# Minibinder design against a PilZ domain protein

The starting design was a 71-residue minibinder that laid two helices across the β-strands of its target, a PilZ domain protein from Desulfuromonadia. All structures and changes in binding described here came from computation, not experiment.

Target: MADKRRIKRLRKRLSVKFGLLQTDRIAFTEDISHHGLFIKTANVASPGSDVKVDLAIDETTLVRMEARVMWAKKVPANMLRLVKKSGMGVRIIRILDGEDAFNALCRELDRY

Starting design: ERAAALRQGRFYAEDFVELFEEYLDDEGETPEEVFRDFSRAIRLFFGGDLRRRLFRLLQRLYKARARARAQ

Modelled complex:
Amino acid sequence: MADKRRIKRLRKRLSVKFGLLQTDRIAFTEDISHHGLFIKTANVASPGSDVKVDLAIDETTLVRMEARVMWAKKVPANMLRLVKKSGMGVRIIRILDGEDAFNALCRELDRY
Amino acid sequence: ERAAALRQGRFYAEDFVELFEEYLDDEGETPEEVFRDFSRAIRLFFGGDLRRRLFRLLQRLYKARARARAQ
């Protein structure tokens, strides 16, 4: 029997910086998993784009990563009541710095 | 318009303020909690005089929004 091991997307709001060439935009995550993030922002990049992401675990710990936009949604104001998640789902391609901290965060989130 | 903002090198700070206002316009968000989260982001990602100026600007914006709601 296959173990549904739990690529659970746990709701977690952390600050991020992101951008195509450099991390020049700030937003917040809504969901975090071992393999991806949902970043709530009106400034979405096109699906297929690679973005640089700096995720702030806490005041002193920053995870630097490269990710790929898998899907993006920009919600018109008149549809906010129906769809509240303007933003983009990104898949982590590689972690450049802070991998141990990110793995610890994910283990902590998995305990729930 | 967007290209002009990028050339000025200030797009980053202006985009941050616009994001803040978007969160404040969300009726499901508490203005004080939004300000708290954004204040933390200011401390993490900005420094020097810009940090203080952004903090004061956002504080003014959220208080004005909260006051308008109370009336």
């Amino acid at each position: 029997m296959a173990d549904k091991r739990r690529i659970k997307r746990l709701r977690k709001r952390l600050s991020v910086k992101f951008g195509l060439l450099q991390t020049d935009r700030i937003a917040f995550t809504e969901d975090i998993s071992h393999h991806g993030l949902f970043i709530k922002t009106a400034n979405v990049a096109s699906p297929g784009s690679d973005v640089k992401v700096d995720l702030a675990i806490d005041e002193t710990t920053l995870v630097r990563m490269e990710a790929r936009v898998m899907w993006a949604k920009k919600v018109p104001a008149n549809m906010l009541r129906l769809v509240k998640k303007s933003g983009m789902g990104v898949r982590i391609i590689r972690i450049l710095d802070g991998e141990d901290a990110f793995n610890a965060l994910c283990r902590e989130l998995d305990r729930y | 318009e967007r290209a002009a903002a990028l050339r000025q090198g200030r797009f980053y700070a202006e985009d941050f303020v616009e994001l803040f206002e978007e969160y404040l316009d969300d009726e499901g968000e508490t203005p004080e909690e939004v300000f708290r989260d954004f204040s933390r982001a200011i401390r993490l990602f900005f420094g020097g005089d810009l940090r203080r100026r952004l903090f004061r600007l956002l504080q003014r914006l959220y208080k004005a929004r909260a006051r308008a709601r109370a009336q």

Helix 1 ran along target residues Asp24 to Ala27 and reached Lys40 and Asn43. Helix 2 lay against the target's Phe28, Ser15, Lys17 and Glu59, while binder Glu29 and Asp37 formed salt bridges with target Arg13. Each step was compared with the parent, the best design up to that point.

Step 1. Phe11Glu and Phe45Asn replaced two binder rings, the first packed on target Arg25 and the second on target Ser15, Lys17 and Ile26. Predicted affinity decreased, and the parent was kept. No reliable pose emerged. Losing nonpolar surface at either site could have been responsible.

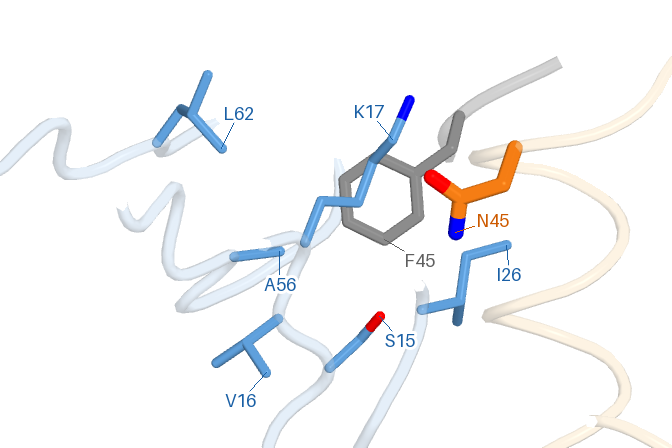
Phe45Asn near target Ser15, Lys17 and Ile26, with the old side chain gray, the new one orange and target residues blue. In every panel, a dashed line is a polar contact in that particular model; the description keeps to bonds found in a majority of the models.

Step 2. Phe11Arg was paired with Phe38Leu in helix 2, where the old rings lay on target Arg25 and Phe28, respectively. The variant was predicted to bind better and became the parent. Leu38 still touched Phe28, and Arg11 had no consistent partner. Binder Gln8 and Asp15 gained hydrogen bonds to the target backbone at Asp24 and Ile26, so helix 1 may have settled more favorably.

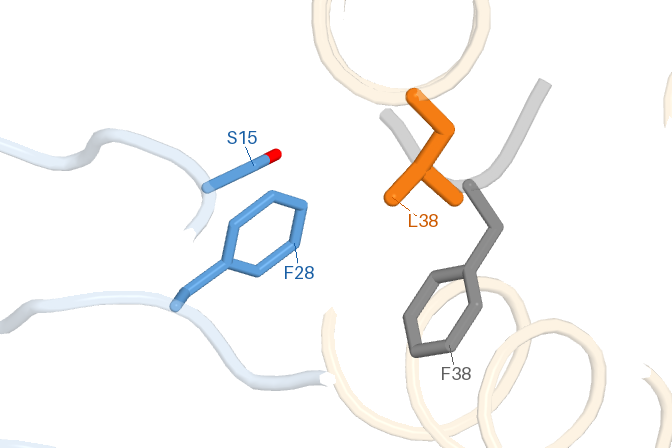
Phe38Leu beside target Ser15 and Phe28.

Step 3. Leu44Ser and Phe45Ile altered the end of helix 2. Leu44 had touched target Ala56, Glu59 and Thr60, while Phe45 covered target Ser15, Val16, Lys17, Ile26, Asp54, Ala56 and Leu62. The pair was predicted to be strongly deleterious and was dropped. The binder could not be placed with confidence, perhaps because both smaller side chains left that surface uncovered.

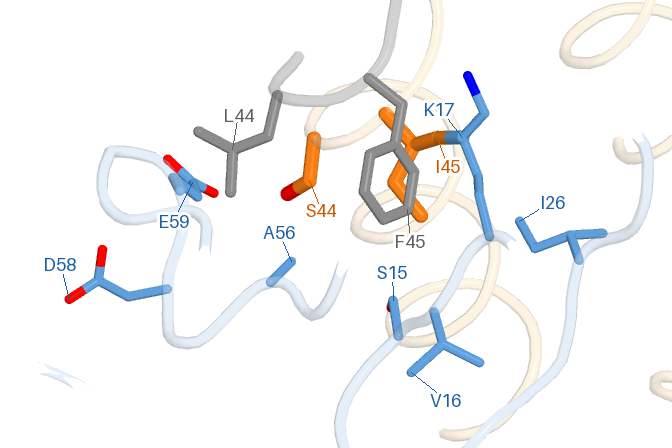
Phe45Ile and Leu44Ser with target Ser15, Lys17, Ile26, Ala56 and Glu59.

Step 4. Leu44Ser, at the contact with target Ala56, Glu59 and Thr60, was combined with Asp37Gln, whose aspartate had paired with target Arg13 and touched Phe28. Predicted affinity increased, and both mutations were carried forward. Gln37 hydrogen-bonded to Arg13, Ser44 only grazed the target, and binder Glu22 and Arg43 reached target Lys40 and Glu59. Since serine was tolerated here, Phe45Ile was the likelier culprit in step 3.

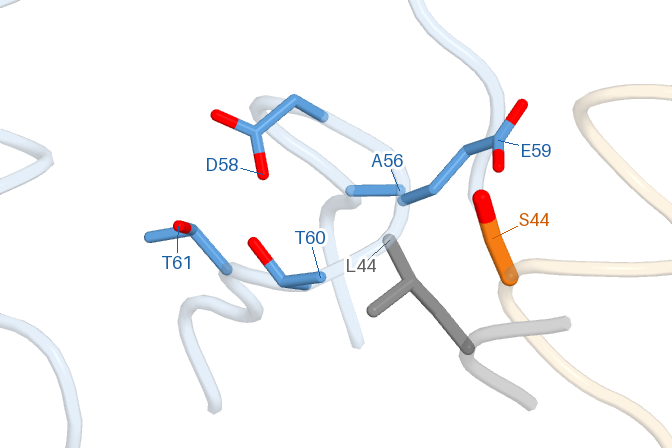
Leu44Ser next to target Ala56, Asp58, Glu59 and Thr60.

Step 5. Tyr12His and Glu27His came next. Tyr12 had packed on target Lys17, Asp24 and Arg25 and hydrogen-bonded to the backbone of Thr23, whereas Glu27, in the binder's loop, had no regular contact. The variant was expected to be a much weaker binder and was set aside. His27 gained a hydrogen bond to target Lys40, but His12 retained only Asp24, probably being too short to span the tyrosine's site.

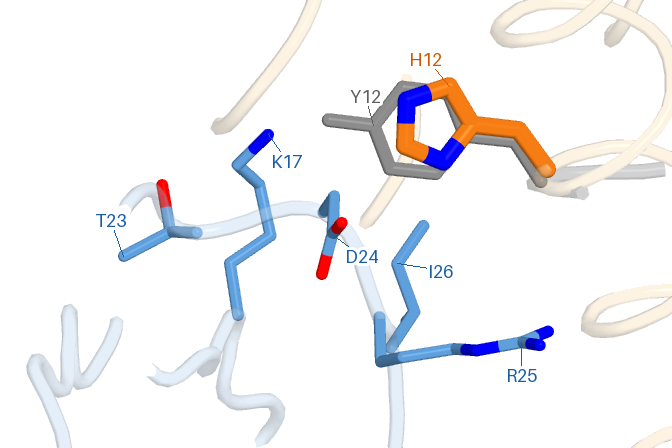
Tyr12His among target Lys17, Thr23, Asp24 and Arg25.

Step 6. Gln8Lys changed a residue hydrogen-bonded to the backbone of target Asp24, and Phe45Val changed the ring lying between target Ser15, Ile26 and Leu62. Predicted affinity fell sharply, so the parent stood. No dependable pose was found. Valine plausibly filled too little of the ring's space, although Lys8 may have contributed.

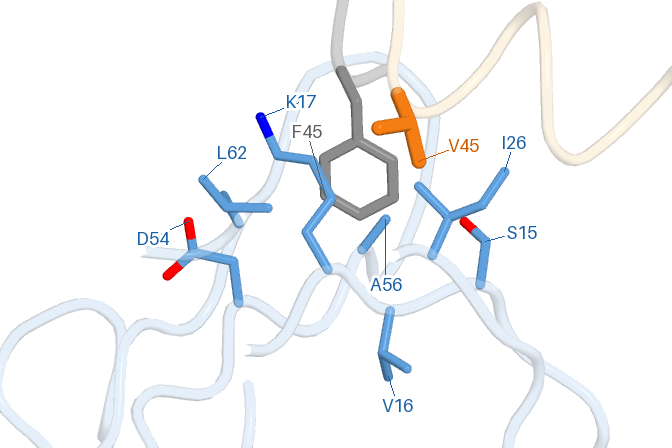
Phe45Val against target Ser15, Lys17, Ile26, Ala56 and Leu62.

Step 7. Arg11Asn was made with Ser44Arg. In this parent Arg11 formed a salt bridge with target Asp24 and packed on Arg25, while Ser44 skimmed the region around target Glu59. The design was predicted to bind far worse and was discarded. Arg44 packed on target Ala56, Glu59 and Leu62 and bonded to the Asp58 backbone, but binder Arg43 lost Glu59 and Asn11 lacked the salt bridge. Those losses may have outweighed the added contacts.

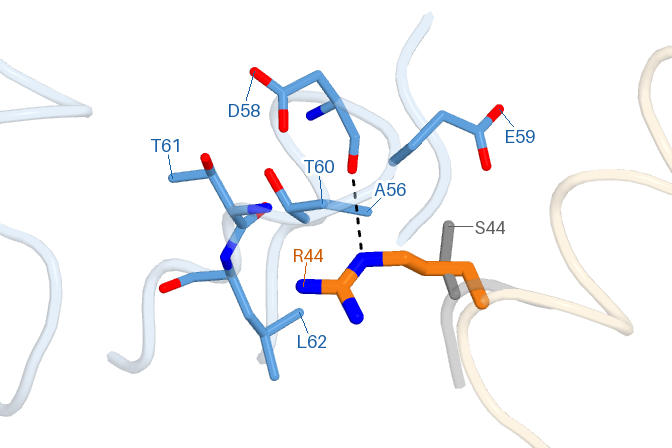
Ser44Arg near target Ala56, Asp58, Glu59 and Leu62.

Step 8. Asp15Asn and Leu19Ala fell in helix 1. Asp15 had paired with target Arg25 and bonded to the Ile26 backbone, and Leu19 had covered target Ile26 and Ala27. Together they were predicted to be highly deleterious, and neither was kept. Asn15 preserved the backbone bond without the salt bridge, while Ala19 scarcely reached Ile26. Lost charge pairing, lost packing or both could account for this.

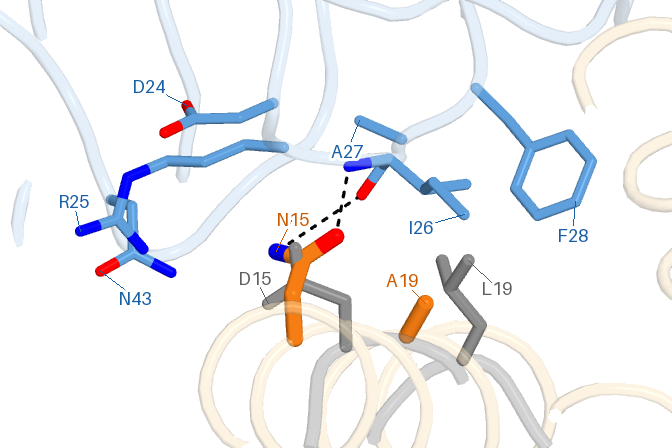
Asp15Asn and Leu19Ala along target Arg25, Ile26 and Ala27.

Step 9. Glu27Trp, at a loop position with no lasting contact, accompanied Phe45Ile at the broad patch around target Ile26. A large drop in affinity was predicted, leaving the parent in place. The pose was again uncertain. The tryptophan's effect was not isolated, but the result fitted a need for a large, flat side chain at binder position 45.

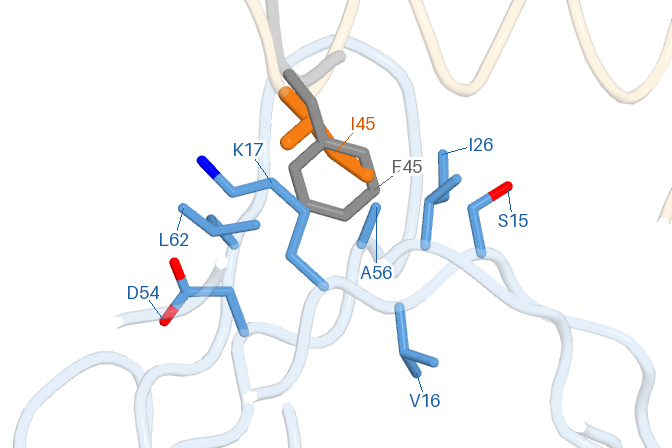
Phe45Ile with target Ser15, Lys17, Ile26, Ala56 and Leu62.

Step 10. Gln8Met replaced the residue bonded to the backbone of target Asp24, and Glu22Lys reversed a charge paired with target Lys40. The variant was predicted to bind more weakly and was not retained. Met8 packed on target Gln22 and Asp24, while Lys22 lay against target Lys84. A hydrogen bond and a salt bridge were gone, and a positive charge probably suited this lysine-rich area less well.

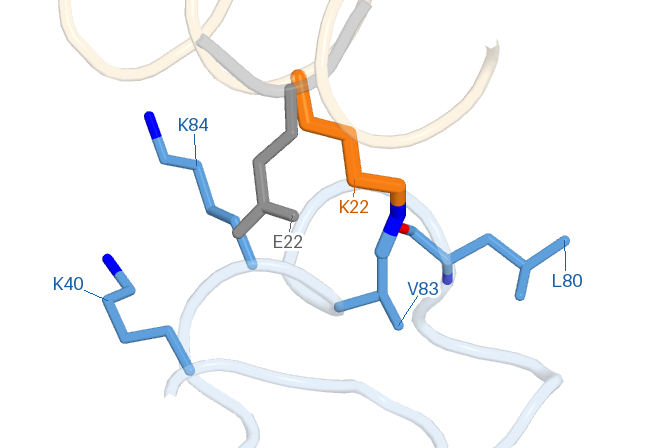
Glu22Lys near target Lys40 and Lys84.

Step 11. Tyr12Met, at the contact with target Lys17 and Thr23 to Arg25, was combined with Glu27Trp in the loop, where glutamate had no steady partner. Predicted affinity decreased greatly, and the parent remained. No trustworthy pose resulted. Methionine lacks tyrosine's ring and hydroxyl, which offered an explanation, though Trp27 had also been present in step 9.

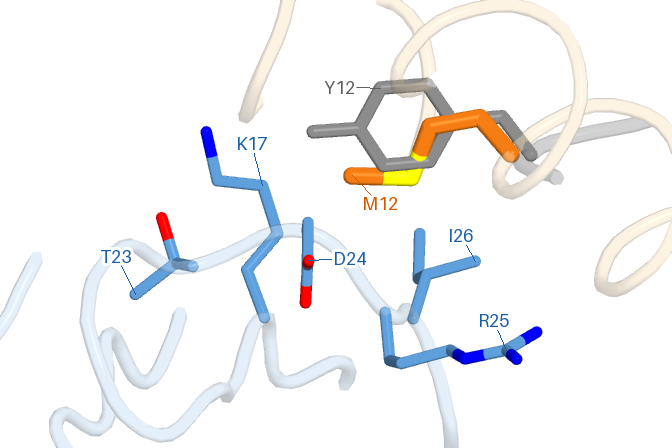
Tyr12Met beside target Lys17, Thr23, Asp24 and Arg25.

Step 12. Gln8Trp and Leu19Phe put rings where the binder had touched target Asp24 and target Ile26 and Ala27, respectively. The result was expected to be a weaker binder and was dropped. Trp8 made only glancing contact, and Phe19 shifted from Ile26 toward target Phe28. Binder Tyr12 lost its packing on target Lys17, as did Glu22 on Lys40, suggesting that the extra bulk disturbed helix 1.

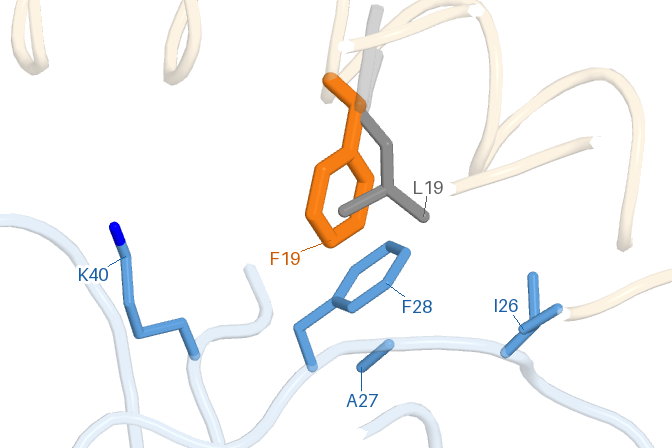
Leu19Phe over target Ile26, Ala27 and Phe28.

Step 13. Glu22Lys, at the salt bridge to target Lys40, was tried with Leu38Phe, at the contact with target Phe28. This combination was predicted to bind much worse and was abandoned. Its placement was unreliable. The charge reversal, shared with step 10, was a reasonable suspect, but no contacts were available to explain the larger loss.

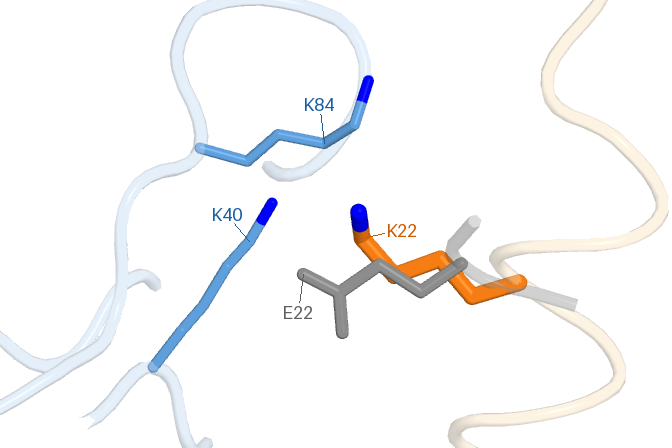
Glu22Lys near target Lys40 and Lys84, with the variant laid onto the earlier design's pose.

Step 14. Glu22Arg changed the same partner of target Lys40, while Asp26Glu lengthened a loop residue with no stable contact. The pair was predicted to be neutral, so the parent was unchanged. Arg22 sat near the like charge of Lys40 but packed on target Lys84 and bonded to its backbone, possibly compensating for the lost salt bridge. Glu26 found no consistent partner.

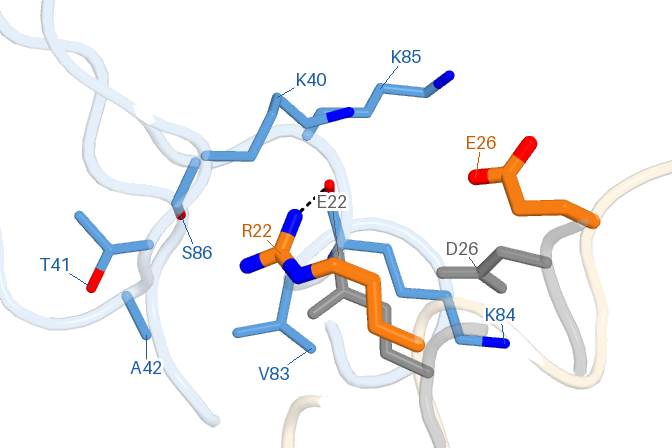
Glu22Arg and Asp26Glu near target Lys40, Lys84 and Lys85.

Step 15. Asp26Glu, at that unengaged loop position, was joined by Gln8Ile, replacing the residue bonded to the backbone of target Asp24. The design was predicted to bind more tightly and became the parent. Ile8 only brushed the target, but Glu26 formed salt bridges with target Arg13, Lys40 and Lys85. The longer acid's reach was a plausible cause, though Ile8 could have helped and Glu26 had not made these contacts alongside Arg22.

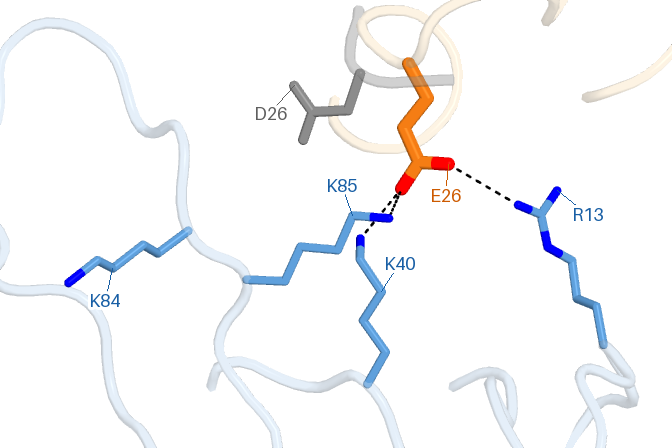
Asp26Glu among target Arg13, Lys40, Lys84 and Lys85.

Step 16. Arg11Trp replaced the salt-bridge partner of target Asp24, and Tyr23Gln replaced a ring packed on target Arg13, Phe28 and Lys40. Predicted affinity decreased steeply, and both were rejected. Trp11 touched target Asp24 and Arg25 without a charge pair. Gln23 hydrogen-bonded to Arg13, but both it and binder Glu22 lost Lys40, hinting that the tyrosine had helped hold that lysine in place.

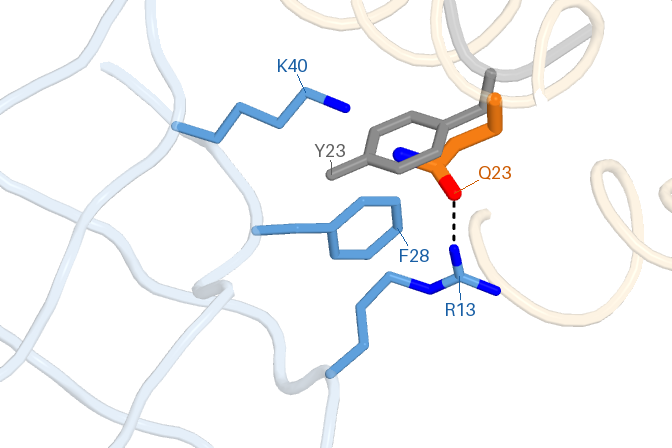
Tyr23Gln with target Arg13, Phe28 and Lys40.

Step 17. Asp15Ala and Glu26Gln neutralized two binder acids, one paired with target Arg25 and the other with target Arg13, Lys40 and Lys85. The variant was expected to be a far weaker binder and was not adopted. It had no convincing pose. Both charges had faced basic residues, so either loss may have mattered.

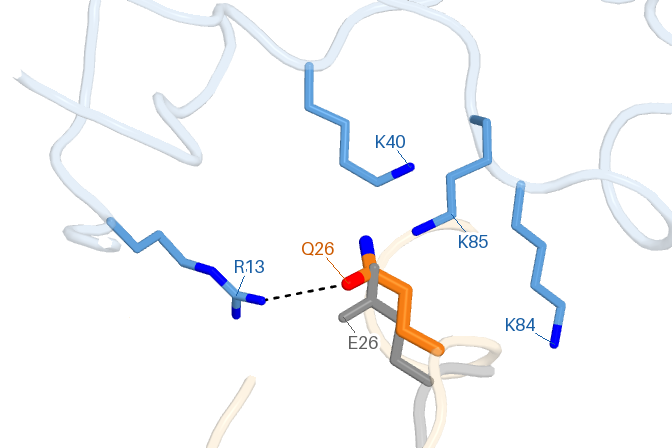
Glu26Gln near target Arg13, Lys40 and Lys85.

Step 18. Glu33Asp shortened a helix 2 residue with no regular target contact, and Leu38Phe restored the original ring against target Phe28. The pair was predicted to be beneficial and was carried forward. Asp33 stayed unengaged, Phe38 packed on Phe28, and binder Leu19 moved from target Ile26 to Phe28. Binder Asp15 also bonded to target Asn43. Closer packing around Phe28 may have helped, but leucine had been part of the gain in step 2, so any preference seemed to depend on context.

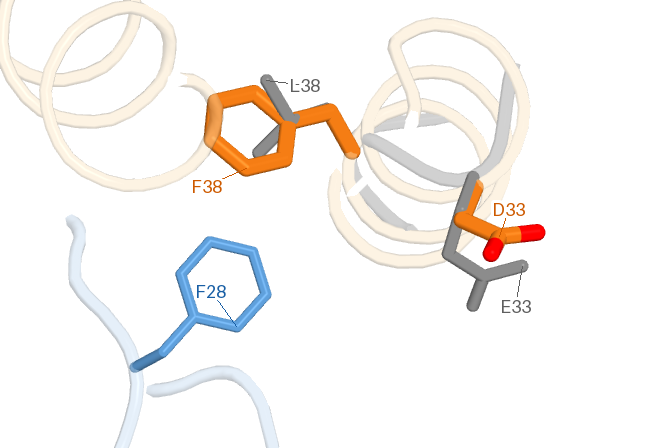
Leu38Phe and Glu33Asp, with target Phe28.

Step 19. Glu14Arg altered a residue lightly touching target Arg25, and Tyr23Val altered the ring on target Arg13, Phe28 and Lys40. Much weaker binding was predicted, and the parent was kept. No confident placement was obtained. Repulsion from Arg25 and loss of the ring's packing were both possible causes.

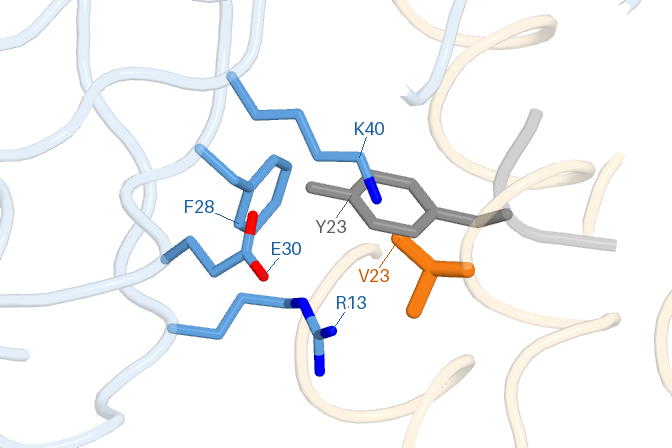
Tyr23Val beside target Arg13, Phe28, Glu30 and Lys40.

The best design overall came from step 18. It carried Gln8Ile, Phe11Arg, Asp26Glu, Glu33Asp, Asp37Gln and Leu44Ser, had a confidently modelled interface, and was predicted to bind far better than the starting design.

Final design: ERAAALRIGRRYAEDFVELFEEYLDEEGETPEDVFRQFSRAIRSFFGGDLRRRLFRLLQRLYKARARARAQ

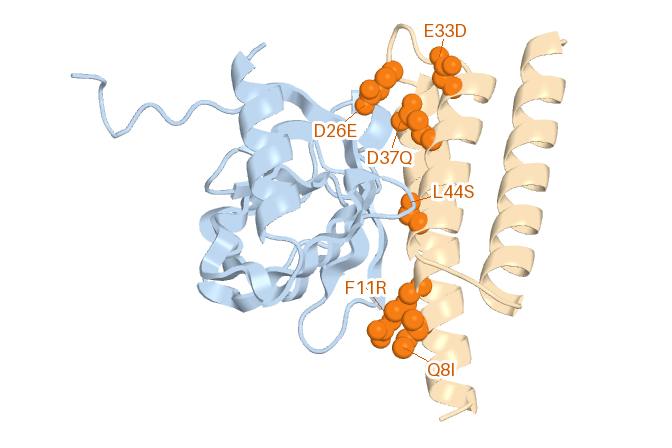
The final complex, with the target pale blue, the binder pale orange and side chains that differ from the start as orange spheres.

The predictions favored three aromatic anchors on the binder: Phe45 on the patch around target Ser15, Ile26 and Leu62, Tyr12 at target Lys17 and Thr23 to Arg25, and Tyr23 across target Arg13, Phe28 and Lys40. Binder Leu19 and Phe38 supplied nonpolar packing on Phe28. Around this core, the predictions favored binder Arg11 opposite target Asp24, and acids at binder positions 15, 22 and 26 opposite target Arg25, Lys40 and Arg13. Neutral Gln37 also served at Arg13, and binder position 44 could be as small as serine.

Designs that shrank an anchor, neutralized Asp15, replaced Arg11 or put lysine at binder position 22 were all predicted to bind worse, making these the changes to avoid. Because mutations came in pairs, each preference remained an inference, best supported for Phe45.